The surface this nanobody covers on acyl carrier protein from Pseudomonadota is a stretch of helix and its neighbouring loops, where nonpolar side chains lie among acidic ones. All structures and binding changes here are a computational model's predictions, not observations.

Target: MSERITKNEIRGRLVDMVAHALESPPQGIRCDILLSKLGVDSMAVVDMSAQLEAWLHMEIEPTIVWDYPTIDAMASYLEEQYLARASLS

Starting nanobody: QVQLVESGGRLVQTGGSLRLSCAASGDISGFYLQGWFRQAPGKEREFVAAIRVSSGNTYYADSVAGRFTISRDNAKNTVALQMNSLKPEDTAIYYCAALARRGPSGFTMYWGQGTQVTVSS

In silico complex, binder last:
């Protein structure tokens, strides 16, 4: 029953967090649009980084949005980091 | 209860330096990140700098990287922000912030009262 967290699961979790931050339905959240253009502010990003760190059991920069500013880019980065540290969960 | 108390904000000239301080008290047991946000007139509150409690790792917004330094005194639960090479666009109310883990998946952000920094040309 144990399965590794997939990129699609990471993307889905990011969509849910962004939807929560925007108080919007998750179905309308575009994964290829800058988070700043979606209306996600830096306070929400800091909170998201902490939630992701707790979930993935790895250190995640509160500044992640500067380098990976869309849900798709962030998901790709997080998957790469997760696979490098997957034995630690 | 958590209390964050800032000090050190004032008027300085462009190119000047300033050090902000923040003392934390109360239920600090779950502190995860401590740091600073700022809010300029007519703008939303934006991230400035943070320090990770467990490791001491530091993080900076691009607009302040290389000019600002965050530090933490673990024994006193005090966070400082050294601000060098100040510019008029650094003018803002600076808020001390702490992000604390409060439960298995819950986080709470605590805020200080804010301290005004004004950088004159």
């Amino acid at each position: 029953m144990s399965e590794r967290i997939t990129k699609n699961e990471i993307r889905g979790r990011l969509v849910d967090m962004v939807a929560h931050a925007l108080e919007s339905p998750p179905q309308g959240i575009r994964c290829d649009i800058l988070l700043s253009k979606l209306g996600v502010d830096s306070m929400a990003v800091v909170d998201m980084s902490a939630q992701l760190e707790a979930w993935l059991h790895m250190e995640i920069e509160p500044t992640i949005v500067w380098d990976y500013p869309t849900i798709d880019a962030m998901a790709s980065y997080l998957e790469e980091q997760y696979l490098a540290r997957a034995s630690l969960s | 209860q958590v209390q964050l108390v800032e000090s050190g904000g004032r008027l300085v000239q462009t190119g000047g330096s300033l050090r902000l301080s923040c003392a934390a008290s109360g239920d600090i047991s779950g502190f995860y990140l401590q740091g600073w946000f700022r809010q300029a007139p007519g703008k939303e509150r934006e991230f400035v700098a943070a320090i990770r409690v467990s490791s001491g790792n530091t993080y900076y917004a691009d607009s302040v990287a290389g000019r600002f330094t965050i530090s933490r005194d673990n024994a006193k639960n005090t966070v400082a922000l050294q601000m060098n090479s100040l510019k008029p666009e650094d003018t803002a109310i600076y808020y001390c912030a702490a992000l604390a883990r409060r439960g298995p998946s819950g986080f709470t952000m605590y805020w200080g009262q804010g301290t005004q920094v004004t950088v004159s040309s």

Numbering is sequential along each chain, not an antibody scheme. Each step alters the nanobody and is compared with the running best, initially the starting design.

## Step 1

Problem. Evaluate threonine in place of Ser105 and tyrosine in place of Met109, both in CDR3: better binder, worse binder, or equivalent?

Solution. A better binder, by prediction, and both substitutions carry forward. Met109 touches the target's Val46, whereas tyrosine lies against the target's Met43 and hydrogen-bonds to its backbone. Position 105 makes no steady contact either way. Tyrosine is the likelier cause, though it is not tested alone.

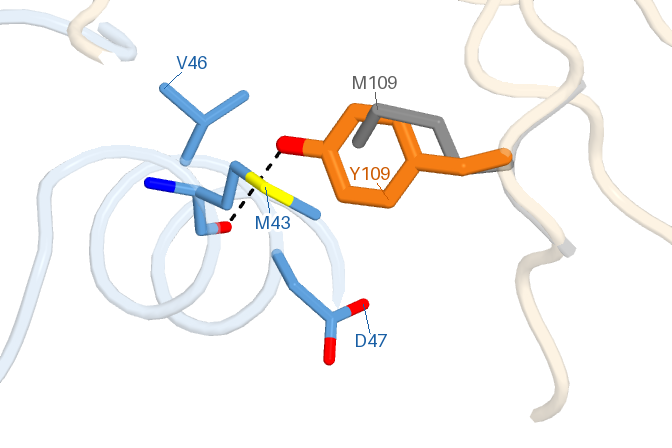
Tyrosine in place of Met109 near target Met43, Val46 and Asp47, with the old side chain gray, the new one orange and target residues blue. These views use one predicted model apiece and draw its polar contacts as dashes; the text goes by what most predictions agree on, which may be fewer bonds.

## Step 2

Problem. In which direction does serine in place of Tyr109 push predicted binding?

Solution. Sharply downward, so tyrosine stays. The model can no longer place the nanobody reliably. Serine keeps a hydroxyl but is probably too short to cover the target's Met43 or reach its backbone.

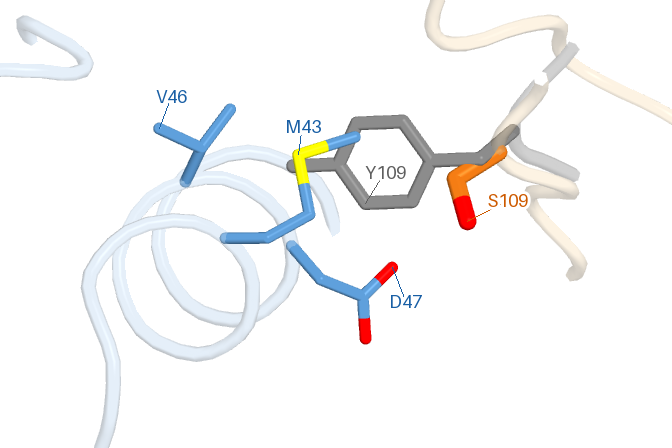
Serine in place of Tyr109, near target Met43, Val46 and Asp47.

## Step 3

Problem. Any predicted binding penalty from phenylalanine in place of Tyr59, in CDR2, with glycine in place of Tyr109?

Solution. Yes, a penalty, and neither is kept. Phenylalanine still meets the target's Glu61 and Pro62, but glycine only grazes its Met43, and the hydrogen bond there disappears. Elsewhere, the nanobody's Phe37 and Arg45 engage target Ser42, while its Leu33 leaves target Pro62. Losing the ring at 109 plausibly matters most, although the substitutions come together.

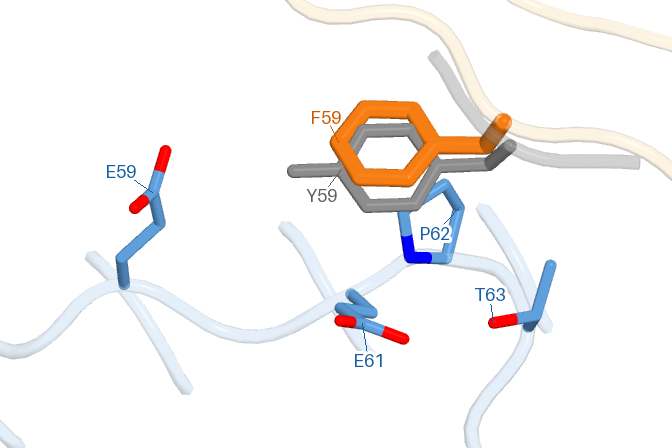
Phenylalanine in place of Tyr59, near target Glu59, Glu61, Pro62 and Thr63.

## Step 4

Problem. Is predicted binding preserved, improved, or reduced with lysine in place of Arg52, in CDR2?

Solution. Improved, and Lys52 joins the running best. Both side chains form salt bridges with the target's Glu53 and Glu59 and hydrogen-bond to its Ile60 backbone. A positive charge suits this acidic spot, but the unchanged contacts do not explain lysine's advantage.

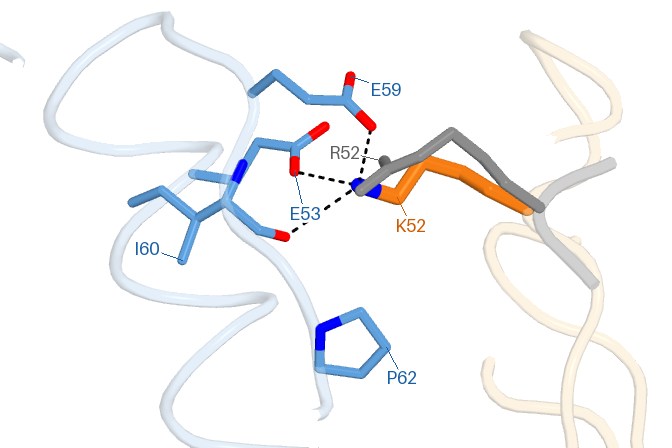
Lysine in place of Arg52, near target Glu53, Glu59 and Ile60.

## Step 5

Problem. Evaluate tyrosine in place of Phe107, in CDR3: better binder, worse binder, or equivalent?

Solution. A worse binder in the model, so phenylalanine remains. It rests on the target's helix at Ala50, Gln51 and Ala54, and tyrosine loses Ala54. The added hydroxyl finds no hydrogen-bond partner and may shift the ring off this alanine-rich patch.

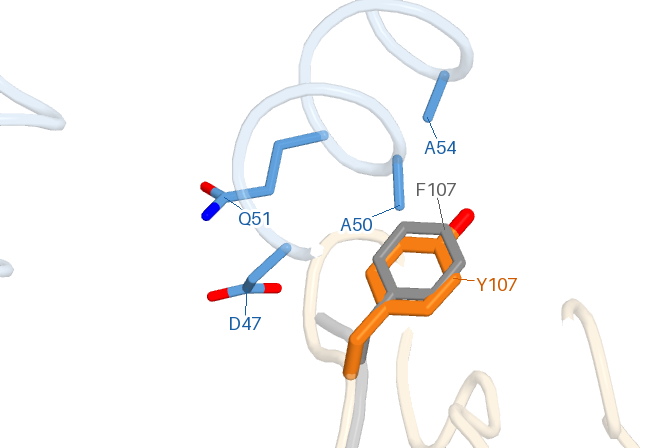
Tyrosine in place of Phe107, near target Ala50, Gln51 and Ala54.

## Step 6

Problem. Which way does lysine in place of Arg102, in CDR3, push predicted binding?

Solution. Upward, and Lys102 is carried forward. Neither residue steadily touches the target and the charge is the same, so the contacts leave this gain unexplained.

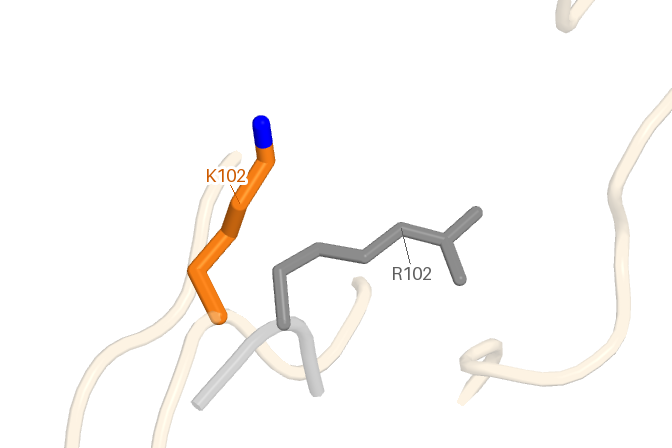
Lysine in place of Arg102, with no target residue close enough to draw.

## Step 7

Problem. Any predicted penalty from threonine in place of Gln34, in CDR1, and proline in place of Thr58, in CDR2?

Solution. None, and no bonus either, so the running best stands. Neither position has a lasting contact with the target before or after, which fits the lack of effect.

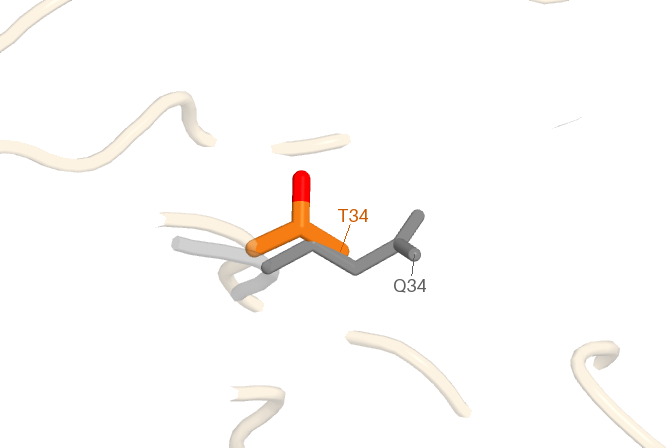
Threonine in place of Gln34, with no target residue close enough to draw.

## Step 8

Problem. Take histidine in place of Tyr32, in CDR1, threonine in place of Gln34, proline in place of Thr58, and threonine in place of Gly106, in CDR3. Is predicted binding preserved, improved, or reduced?

Solution. Improved, and all four are kept. Histidine retains tyrosine's contact with target Ala50 but gives up the contact and hydrogen bond with target Glu53. The other three stay clear of the target, yet the nanobody's Thr105 now reaches target Ala54 and Trp55. Branched Thr106 may reshape the loop where glycine left it flexible. Since Thr34 and Pro58 were neutral as a pair, His32 or Thr106 probably contributes, but neither is isolated.

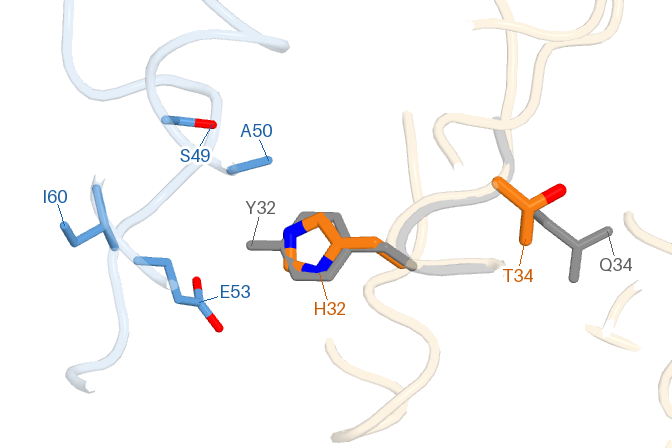
Histidine in place of Tyr32 and threonine in place of Gln34, shown with target Ser49, Ala50, Glu53 and Ile60.

## Step 9

Problem. Evaluate leucine in place of Phe107: better binder, worse binder, or equivalent?

Solution. Predicted to be worse, and not kept. Leucine holds the target's Ala50 and Gln51 but misses Ala54, as tyrosine did. The nanobody's Thr105 also leaves that alanine, and its Lys52 and Tyr59 loosen around target Glu59. A new hydrogen bond from its Arg101 to the target's Ala50 backbone evidently does not compensate. The patch seems to need phenylalanine's shape as well as its nonpolar character.

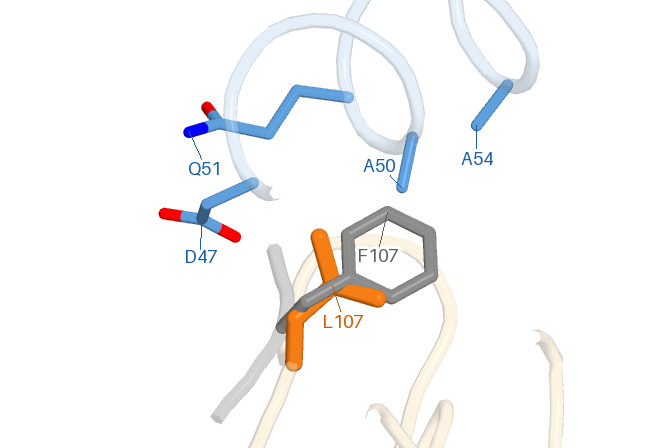
Leucine in place of Phe107, near target Ala50, Gln51 and Ala54.

## Step 10

Problem. In which direction does phenylalanine in place of Tyr59, on its own, push predicted binding?

Solution. Nowhere; it stays about level, and tyrosine is retained. The ring still lies against the target's Glu61 and Pro62. Tyrosine's hydrogen bond to target Glu59, present in the running best, is lost, and the nanobody's Lys52 sits less snugly against that glutamate. The hydroxyl thus appears dispensable, which points to Gly109 as the cost in step 3.

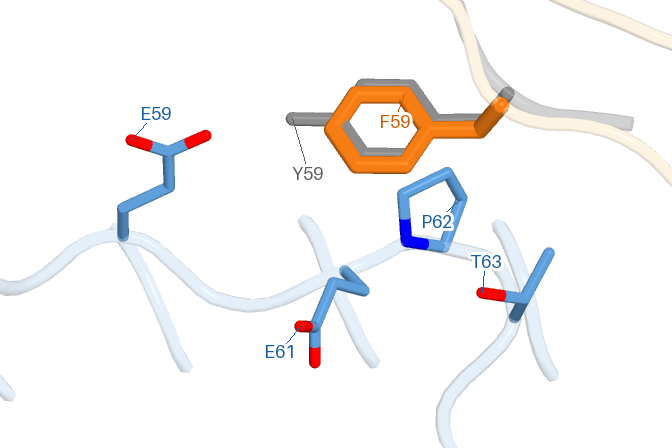
Phenylalanine in place of Tyr59, near target Glu59, Glu61 and Pro62.

## Step 11

Problem. Any predicted binding penalty from proline in place of Arg101, in CDR3?

Solution. None, nor any clear bonus, so arginine stays. It only brushes the target's Ala54, and proline makes no steady contact. There seems to be little to lose at this edge of the interface.

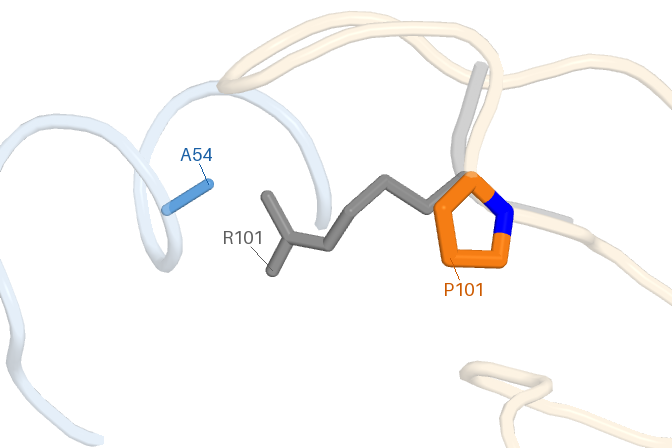
Proline in place of Arg101, near target Ala54.

## Step 12

Problem. Is predicted binding preserved, improved, or reduced with arginine in place of Leu99, in CDR3, and phenylalanine in place of Tyr109?

Solution. Greatly reduced, and both are dropped. No dependable bound arrangement emerges. Leu99 touches the target's Val46, a nonpolar neighbour likely to suit a long, charged side chain poorly. Phenylalanine, meanwhile, lacks the hydroxyl that bonds to the target's Met43 backbone. Either change could be responsible.

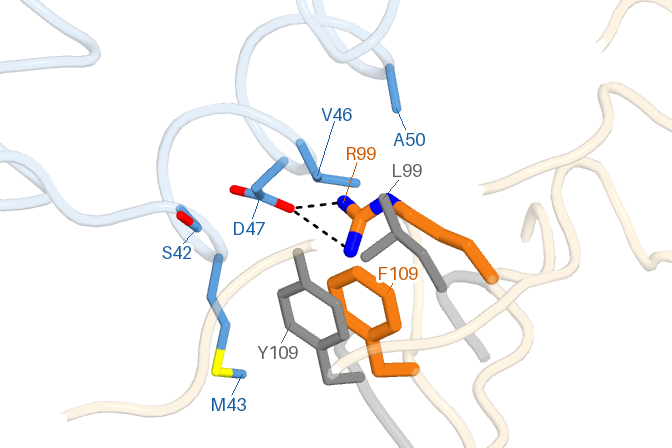
Arginine in place of Leu99 and phenylalanine in place of Tyr109, near target Met43, Val46 and Asp47.

## Step 13

Problem. Evaluate glutamine in place of His32, glycine in place of Leu33, in CDR1, aspartate in place of Leu99, and alanine in place of Arg101: better binder, worse binder, or equivalent?

Solution. A far worse binder by prediction, and none is kept. The model cannot settle on a placement. Glycine removes the side chain that meets target Pro62, and aspartate would put a charge beside target Val46 on an already acidic surface. These seem likelier causes than the changes near target Ala50 and Ala54, but the effects cannot be separated.

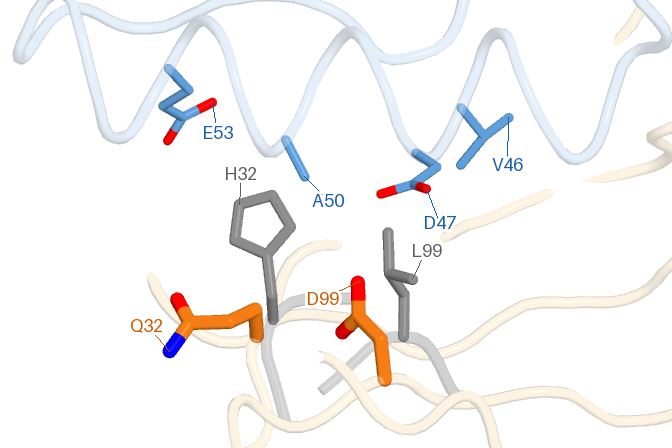
Aspartate in place of Leu99 and glutamine in place of His32, laid onto the earlier design's pose near target Val46, Asp47, Ala50 and Glu53.

## Step 14

Problem. Which way does lysine in place of Phe107 push predicted binding?

Solution. Steeply downward, so Phe107 remains. The position of the nanobody on the target becomes uncertain. A flexible, charged chain is presumably a poor cover for the target's Ala50 and Ala54, even with acidic residues nearby.

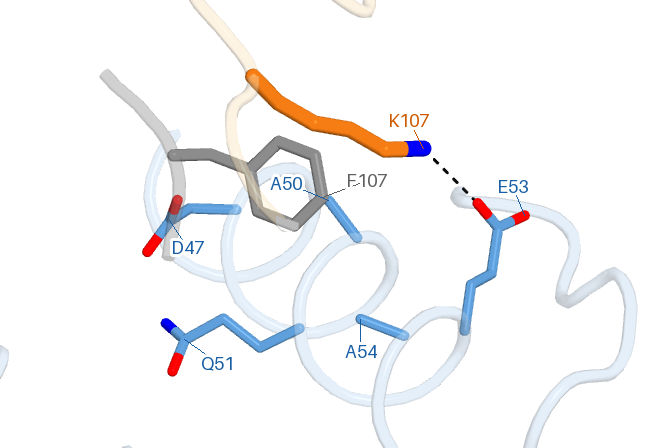
Lysine in place of Phe107, near target Asp47, Ala50, Gln51, Glu53 and Ala54.

## Step 15

Problem. Any predicted penalty from tyrosine in place of Lys52 and tyrosine in place of Thr105?

Solution. Yes, a large one, and both are discarded. Tyr52 hydrogen-bonds to the target's Glu53 and Ile60 backbone but cannot form salt bridges. Tyr105 keeps target Ala54 while losing threonine's contact with target Trp55 and its hydrogen bond to target Arg13. The nanobody's Leu33 also leaves target Pro62. Although its His32, Ser55 and Asn57 gain hydrogen bonds to the target's glutamates, these seem no substitute for the charge. Neither tyrosine can be blamed alone.

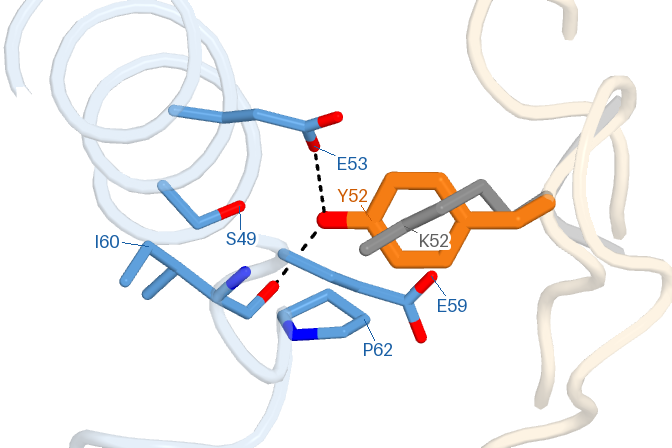
Tyrosine in place of Lys52, near target Glu53, Glu59 and Ile60.

## Step 16

Problem. Is predicted binding preserved, improved, or reduced with tryptophan in place of Tyr59?

Solution. Reduced, so tyrosine stays. Tryptophan keeps the target's Glu61 and Pro62 and extends to Thr63, but loses the hydrogen bond to target Glu59. Phenylalanine lost that bond without apparent cost, so an awkward fit of the larger ring is the likelier reason.

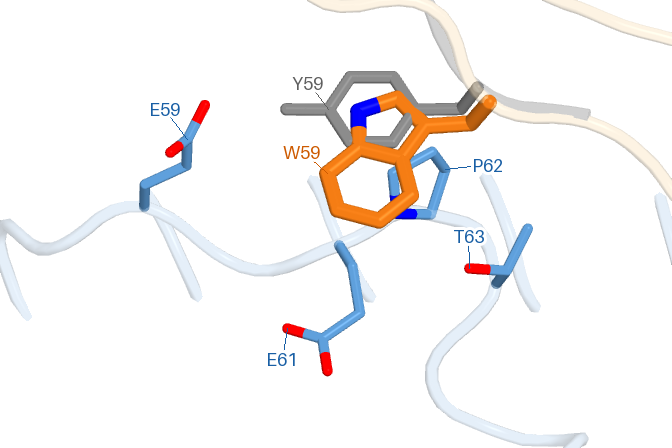
Tryptophan in place of Tyr59, near target Glu59, Glu61, Pro62 and Thr63.

## Step 17

Problem. Evaluate isoleucine in place of Leu33: better binder, worse binder, or equivalent?

Solution. A worse binder in the model, and leucine is kept. Leucine sits against the target's Pro62, while isoleucine only skims Pro62 and Val46. Branching nearer the backbone probably spoils the fit, despite a new hydrogen bond from the nanobody's His32 to target Glu53.

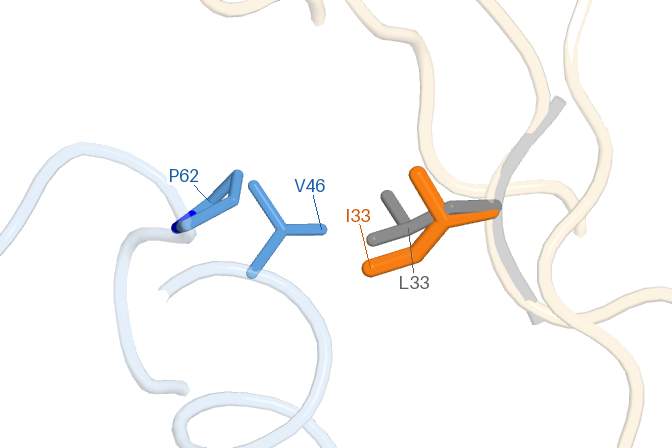
Isoleucine in place of Leu33, near target Val46 and Pro62.

## What the target wants

The overall best is the design from step 8, predicted to bind far better than the start, with a confidently modelled interface. It carries His32, Thr34, Lys52, Pro58, Lys102, Thr105, Thr106 and Tyr109.

Final nanobody: QVQLVESGGRLVQTGGSLRLSCAASGDISGFHLTGWFRQAPGKEREFVAAIKVSSGNPYYADSVAGRFTISRDNAKNTVALQMNSLKPEDTAIYYCAALARKGPTTFTYYWGQGTQVTVSS

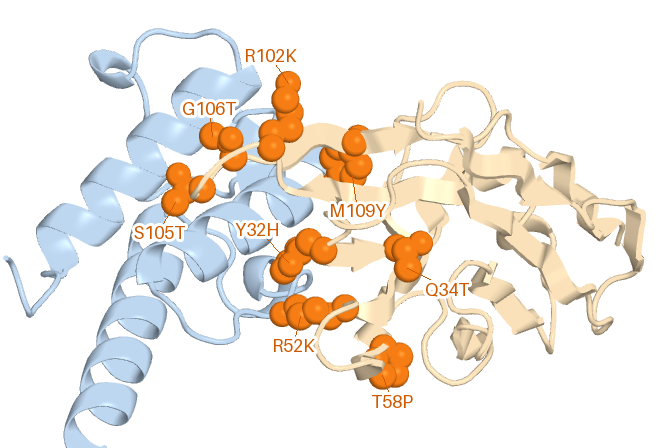
The final complex, with the target pale blue, the nanobody pale orange and side chains that differ from the start as orange spheres.

Along the target's helix, the predictions favor tyrosine at nanobody position 109, covering Met43 and bonding to its backbone, and phenylalanine at 107, spanning Ala50, Gln51 and Ala54. Leucine at 99 meets target Val46, and threonine at 105 reaches target Ala54, Trp55 and Arg13, though neither is varied alone. The framework's Phe37, Arg45, Phe47, Ala61 and Trp111, never substituted, cover the target around Met43, Val46 and Trp66.

Between the target's Glu53 and Glu59, the predictions favor a positive charge at nanobody position 52, with lysine ahead of arginine. Around the target's Pro62, they favor leucine at 33 and either tyrosine or phenylalanine at 59.

They disfavor small residues at 109, tyrosine, leucine or lysine at 107, tryptophan at 59 and isoleucine at 33. Charge at 99 and loss of charge at 52 also look risky, though both are seen only alongside other substitutions. Throughout, close nonpolar fit and complementary charge appear to count for more than extra hydrogen bonds.